# Fitting a nanobody to Kurthia alkylhydroperoxidase

How does a binder cover a greasy patch without stranding the charges around it? This largely helical site on an alkylhydroperoxidase from Kurthia mixes alanines, valines and tyrosines with acidic side chains, which are costly to bury without polar partners. Nothing here is measured in a lab: every structure and outcome is a computed prediction.

Target sequence: MTPFQQLLSFDLTVQSLWGKMSEVLEKDNHLSADLKEEVRKTLAQENGCLYCKAKGKPNPRLYDEKMAVCTGYAEAFLKSKGQTPLAVTEVLNDYLTKEEKDELLAFICFITASQYLGALHQLQPIISK

Starting nanobody: QVQLQESGGGLVQPGGSLRLSCAASGRDFSILTSSWFRQAPGKEREFVAVAFWVLDKTFYADSVQGRFTVSRDDAKNTVYLQMNSLKPEDTAVYYCAILVQLGSKPTFKYWGQGTQVTVSS

Predicted starting complex, target first:
Amino acid sequence: MTPFQQLLSFDLTVQSLWGKMSEVLEKDNHLSADLKEEVRKTLAQENGCLYCKAKGKPNPRLYDEKMAVCTGYAEAFLKSKGQTPLAVTEVLNDYLTKEEKDELLAFICFITASQYLGALHQLQPIISK
Amino acid sequence: QVQLQESGGGLVQPGGSLRLSCAASGRDFSILTSSWFRQAPGKEREFVAVAFWVLDKTFYADSVQGRFTVSRDDAKNTVYLQMNSLKPEDTAVYYCAILVQLGSKPTFKYWGQGTQVTVSS
Repeated sequence: MTPFQQLLSFDLTVQSLWGKMSEVLEKDNHLSADLKEEVRKTLAQENGCLYCKAKGKPNPRLYDEKMAVCTGYAEAFLKSKGQTPLAVTEVLNDYLTKEEKDELLAFICFITASQYLGALHQLQPIISK
Repeated sequence: QVQLQESGGGLVQPGGSLRLSCAASGRDFSILTSSWFRQAPGKEREFVAVAFWVLDKTFYADSVQGRFTVSRDDAKNTVYLQMNSLKPEDTAVYYCAILVQLGSKPTFKYWGQGTQVTVSS
């Protein structure tokens, strides 16, 4: 059981459903797992969870155009708190299918909720070495 | 609608520099993205760079990273590709493409006519 999973120990049903949602949303689907991990790392830089942030930084050297658009959208989300300008949405639509966009938006919201939970509990990084 | 005029190509020695321009004309539009592609004789068109202006992000092909820079002049509706440390392998016809939003309408992508860049000693 991870330190994050322990934050949900107040209700084993909630803990289980949160974990299943994480598993489903983080694996390959319309968007690759690698792309979604870059989005998660982008969000983790600003959402206040030190445990989440410590799991890695974005690596733009590996990006193709789709990864760049999706991580750029996540940065815009952080600044706008969900009220993304129309022009940003239009660029996203040019590079993603509807299914990819819907998955991206759901992923961003779920990861943000998870990272806020870690931030609110002041979850600390695992010290390794 | 929107028309593109490319310029700035030419002959240059290895290690030299050129700046390509892609001037957009028309009314009631905004440029959302600007892309550059190139095509050498006998080869397929290849991606060079893209700027996502609304995201403040720019990405480059590995072969040009650190040598080429995309920029723009909003007052002139002009996009630039600054090409430094040019190599013979950069010889190609360079094309700009822009994604525009016409007022509140759907987006359209426009292509320039191409400009020749030749790098030889």

Numbering runs sequentially along each chain, not by an antibody scheme. Every mutation is in the binder, and each round is compared with the template, the best design so far.

## CDR1 and CDR3 near the target's Glu90 to Tyr95

Round 1 introduces Thr33 to Tyr and Leu99 to Arg, and the result is a decline in predicted binding. In the template, Thr33 rests against target Val91 and Leu99 against target Asp94. The variant cannot be placed reliably, so its contacts are unknown. Either larger side chain might crowd the interface.

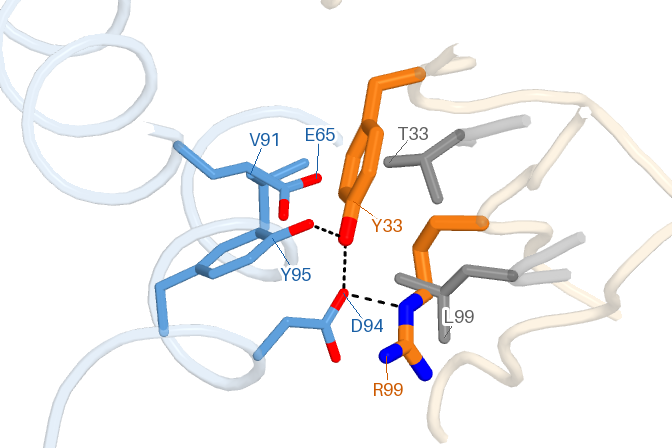
Thr33 to Tyr and Leu99 to Arg near target Glu65, Val91, Asp94 and Tyr95, with old side chains gray, new ones orange and target residues blue. The close-ups each come from a single predicted structure, whose polar contacts are dashed; some don't hold up in repeat predictions, and the text doesn't count them.

Round 2 combines Val50 to Ile, Val100 to Gly, Thr107 to Ala and Lys109 to Arg, and predicted binding improves. Lys109 only grazes target Asp94, whereas arginine forms a salt bridge with it. Ala107 keeps threonine's contact with target Glu90 and adds a backbone hydrogen bond. Position 50 still just brushes the target, and position 100 has no lasting contact. The new polar pairings plausibly explain the gain, though neither is tested alone. All four mutations enter the template.

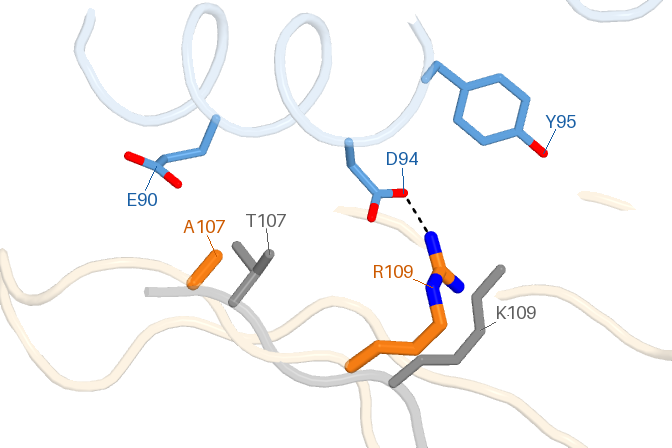
Thr107 to Ala and Lys109 to Arg beside target Glu90, Asp94 and Tyr95.

## CDR2 and the hydrophobic patch

Round 3 tries Val54 to Ile and Leu55 to Arg. The predicted verdict is a badly impaired binder. Val54 normally lies on target Ala87, Val88 and Val91, and Leu55 on target Val69, Gly72 and Val88. No dependable pose emerges. That nonpolar surface may be a poor home for arginine's charge, though the extra bulk at 54 could also matter.

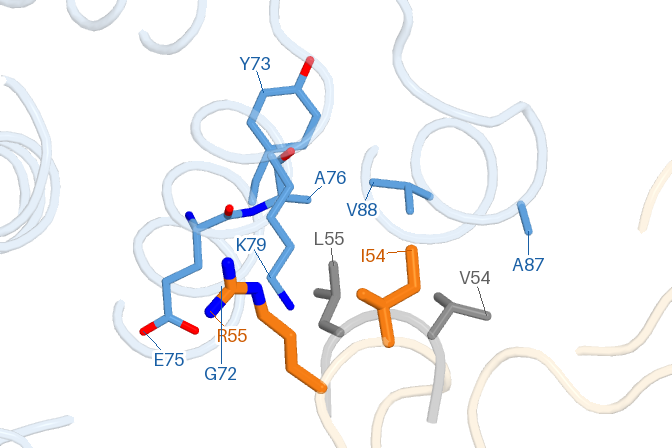
Leu55 to Arg and Val54 to Ile, laid onto the template's pose near target Gly72, Glu75, Ala87 and Val88.

With Phe52 to Ile and Gln101 to Arg installed, round 4 is predicted to give a far superior binder. Phenylalanine reaches target Val69, Val91 and Tyr95, while isoleucine keeps only Val69. Arg101 turns a glancing contact with target Glu90 into a salt bridge. Elsewhere, binder Thr33 gains a hydrogen bond to target Tyr95, and binder Ser35 and Phe37 engage target Glu65, although some CDR2 packing is lost. Removing the ring may let the binder settle differently, but its share cannot be separated from arginine's. Both mutations are kept.

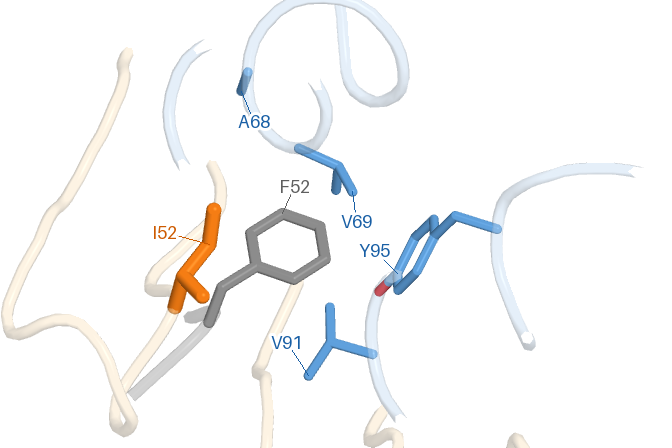
Phe52 to Ile among target Ala68, Val69, Val91 and Tyr95.

Bearing Leu55 to Ile and Phe59 to Val, the round 5 binder is predicted to bind more strongly. Position 55 gives up target Val88 but keeps Gly72, and position 59 gives up target Pro60 but keeps Tyr63 and Ala68. Between them, binder Lys57 now lies along target Ala68, Gly72 and Glu75, perhaps because its new neighbours leave it room. This becomes the template.

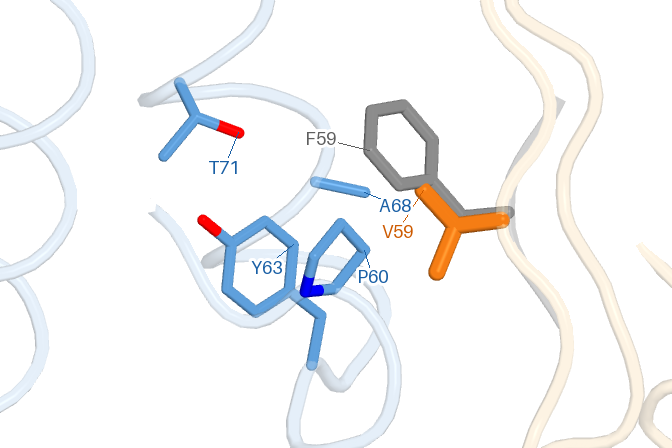
Phe59 to Val beside target Pro60, Tyr63, Ala68 and Thr71.

## Around the target's Val69 and Val91

Round 6 introduces Leu32 to Ala, Ile52 to Phe, Val59 to Phe and Arg109 to Lys, and predicted binding falls steeply. In the template, Leu32 covers target Glu90 and Val91, and Arg109 now pairs with target Glu65 while leaning on Tyr95. These contacts, and those of Ile52 and Val59, are all at risk, but the pose is too uncertain to show which are lost.

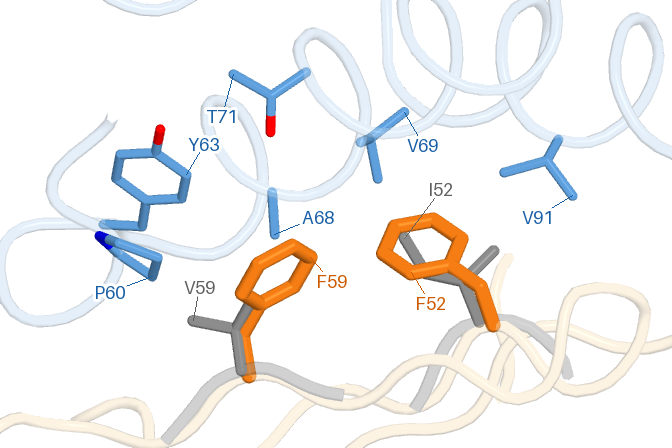
Val59 to Phe and Ile52 to Phe, laid onto the template's pose near target Tyr63, Ala68, Val69 and Val91.

Round 7 concerns Thr33 to Ile and Ile52 to Val, and modelled binding worsens greatly. Ile33 touches target Val91 and Tyr95 but has no hydroxyl to keep threonine's hydrogen bond to Tyr95. Val52, a carbon shorter than isoleucine, loses target Val69. Binder Leu32, Phe47 and Ile50 also shed contacts, suggesting that these small changes loosen a wider area.

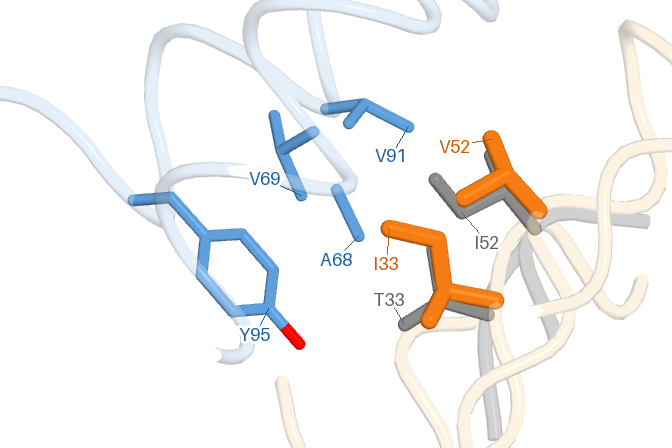
Thr33 to Ile and Ile52 to Val near target Ala68, Val69, Val91 and Tyr95.

For round 8, Leu32 to Ala with Ile52 to Phe, the computed verdict is a severely impaired binder. No reliable pose is found, so this half of round 6 is damaging by itself. Alanine may leave a gap over target Val91, or the ring beside target Val69 may no longer suit the remodelled interface.

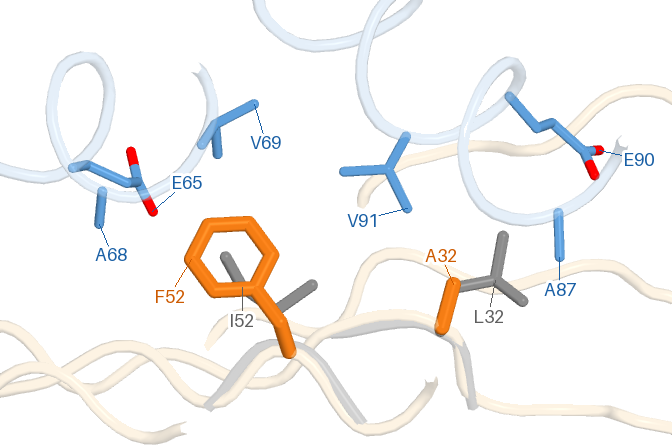
Ile52 to Phe and Leu32 to Ala, laid onto the template's pose near target Ala68, Val69, Glu90 and Val91.

With Ile52 to Phe, Ile55 to Phe, Arg101 to Gln and Arg109 to Lys installed, round 9 is expected to be far inferior. The rings touch more of the target than the isoleucines do, with Phe52 adding Ala68, Val91 and Tyr95, and Phe55 adding Val69, Tyr73, Val88 and Val91. However, the arginines' salt bridges to target Glu90 and Glu65 disappear. The added hydrophobic contact apparently does not compensate, and may itself disturb the fit.

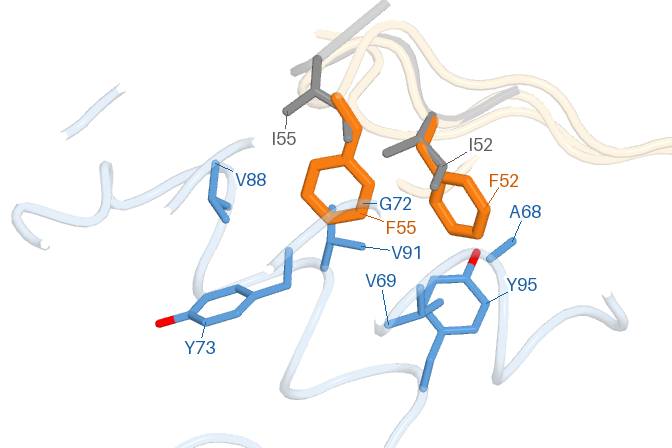
Ile55 to Phe and Ile52 to Phe among target Val69, Gly72, Tyr73, Val88, Val91 and Tyr95.

## The target's Tyr63 to Ala68

Bearing Ile50 to Tyr and Val59 to Met, the round 10 binder is predicted to bind far less strongly. Ile50 sits against target Glu65 and Tyr95, and Val59 against target Tyr63 and Ala68. Both replacements are larger, so crowding is plausible, but the model offers no trustworthy arrangement to confirm it.

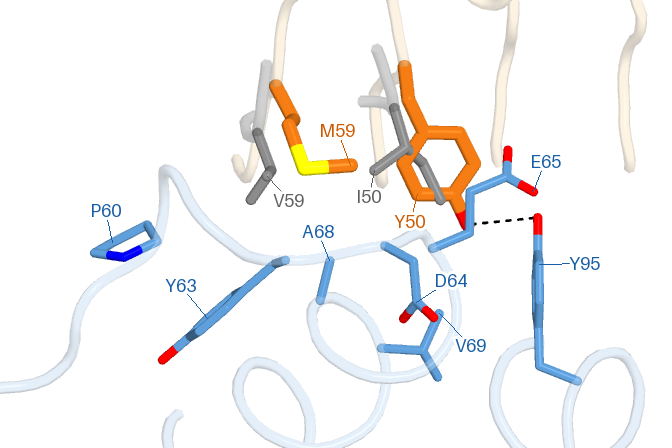
Ile50 to Tyr and Val59 to Met near target Tyr63, Glu65, Ala68 and Tyr95.

Round 11 introduces Ile31 to Asp, Ile50 to Val, Val59 to Phe and Gly100 to Val, and what follows is a large decline in predicted binding. Val50 keeps target Glu65 but loses Tyr95. Phe59 touches the same residues as valine, yet binder Lys57 loses the packing it gained in round 5, consistent with a ring at 59 hindering it. Positions 31 and 100 make no persistent contact, so any effect of theirs is unexplained.

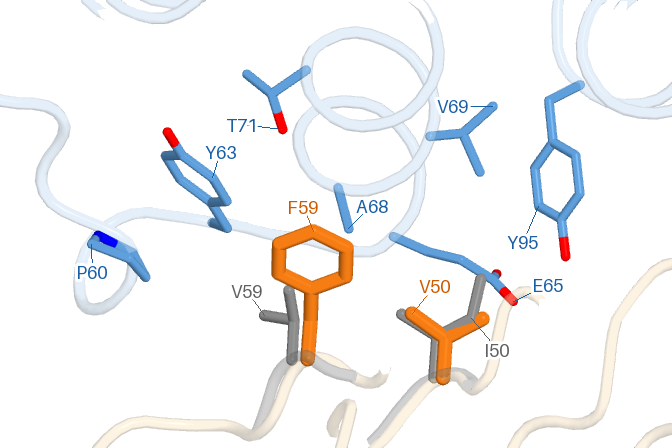
Val59 to Phe and Ile50 to Val near target Tyr63, Glu65, Ala68 and Tyr95.

## The three loops across the site

Round 12 pairs Leu32 to Ile with Leu99 to Lys, and predicted binding worsens. Lys99 forms a salt bridge with target Asp94 but gives up leucine's contacts with target Val91 and Tyr95. Ile32 loses target Glu90 and only skims Val91. Binder Ile50 and Arg109 also slip off target Tyr95. A new charge pair seems not to repay the lost packing.

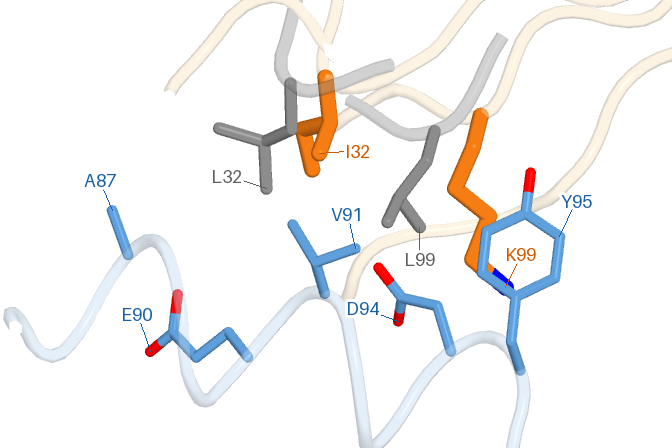
Leu99 to Lys and Leu32 to Ile beside target Glu90, Val91, Asp94 and Tyr95.

Round 13 tries Leu32 to Val, Thr33 to Ser, Ser35 to Met and Arg101 to Tyr. The modelled verdict is a much weaker binder, whose placement is uncertain. Methionine lacks serine's hydroxyl for target Glu65, tyrosine lacks arginine's charge for target Glu90, and both residues over target Val91 shrink. Any of these could contribute.

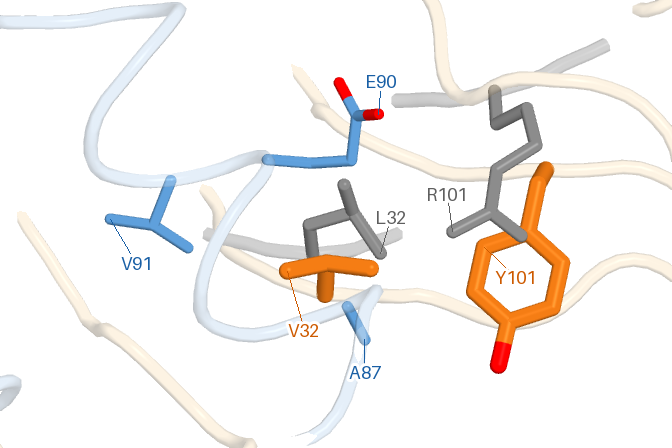
Leu32 to Val and Arg101 to Tyr near target Ala87, Glu90 and Val91.

With Ile52 to Leu, Ile55 to Phe, Val59 to Gly and Pro106 to Val installed, round 14 is predicted to be greatly inferior. Leu52 adds target Ala68, and Phe55 spreads onto target Tyr73, Ala76, Val88 and Val91. Gly59 abandons target Tyr63 and Ala68, while position 106 remains marginal. Binder Asp62 and Leu99 also lose packing against target Arg61 and Tyr95, respectively. As in round 9, a wider footprint at 55 accompanies losses elsewhere.

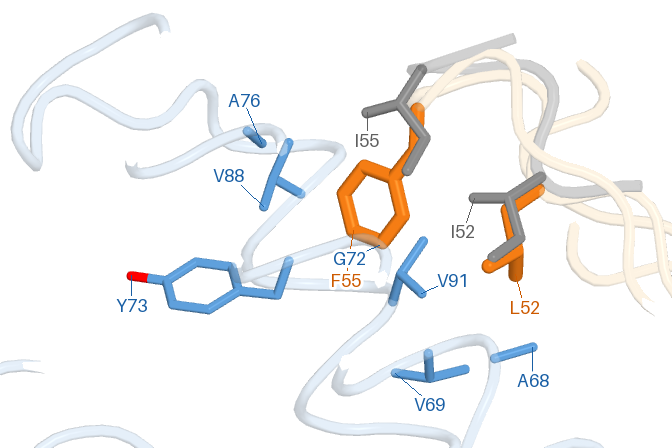
Ile55 to Phe and Ile52 to Leu among target Ala68, Val69, Gly72, Tyr73 and Val88.

Bearing Thr33 to Ser, Ser35 to Ile, Ile50 to Glu and Leu99 to Tyr, the round 15 binder has far weaker predicted binding. Its pose is unresolved. All four original residues touch target Glu65 or Tyr95. Glu50 would likely repel Glu65 just as Ile35 removes a hydrogen bond to it, though no single mutation can be blamed.

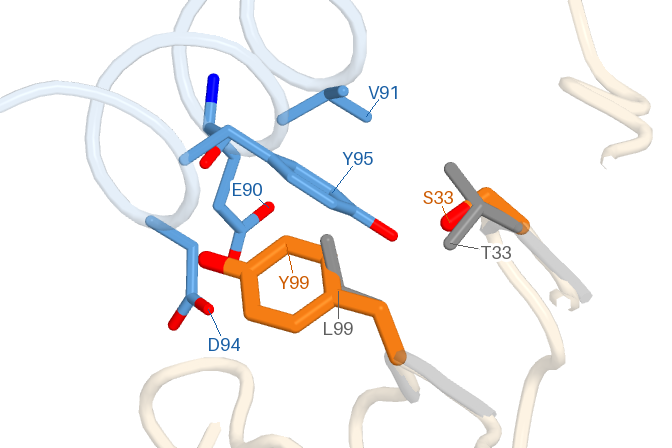
Leu99 to Tyr and Thr33 to Ser, laid onto the template's pose near target Glu90, Val91, Asp94 and Tyr95.

## What this target wants

The best design is the round 5 template, which carries the mutations of rounds 2, 4 and 5. It is predicted to bind far better than the starting nanobody, and its interface is modelled with confidence.

Final nanobody: QVQLQESGGGLVQPGGSLRLSCAASGRDFSILTSSWFRQAPGKEREFVAIAIWVIDKTVYADSVQGRFTVSRDDAKNTVYLQMNSLKPEDTAVYYCAILGRLGSKPAFRYWGQGTQVTVSS

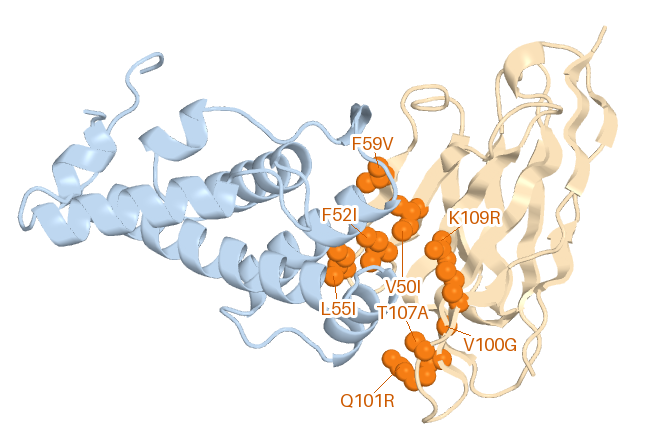
The final complex, with the target pale blue, the binder pale orange and side chains that differ from the start as orange spheres.

Because mutations always come in groups, preferences at single positions are inferences. The predictions favor pairing the target's charges: binder Arg101 with Glu90, Arg109 with Glu65, Lys57 with Glu75 and Asp62 with Arg61. They also favor small hydrogen-bonding groups, with binder Thr33 meeting target Tyr95, Ser35 meeting Glu65, and the Ala107 backbone meeting Glu90.

Over the hydrophobic patch, they favor aliphatic binder side chains: leucine at 32 and 99, isoleucine at 50, 52 and 55, and valine at 54 and 59. They argue against rings at 50, 52, 55 and 59, charges at 50, 55 and 99, and trimming 32, 52 or 59 any further. Above all, the predictions favor packing that leaves the surrounding polar pairs intact.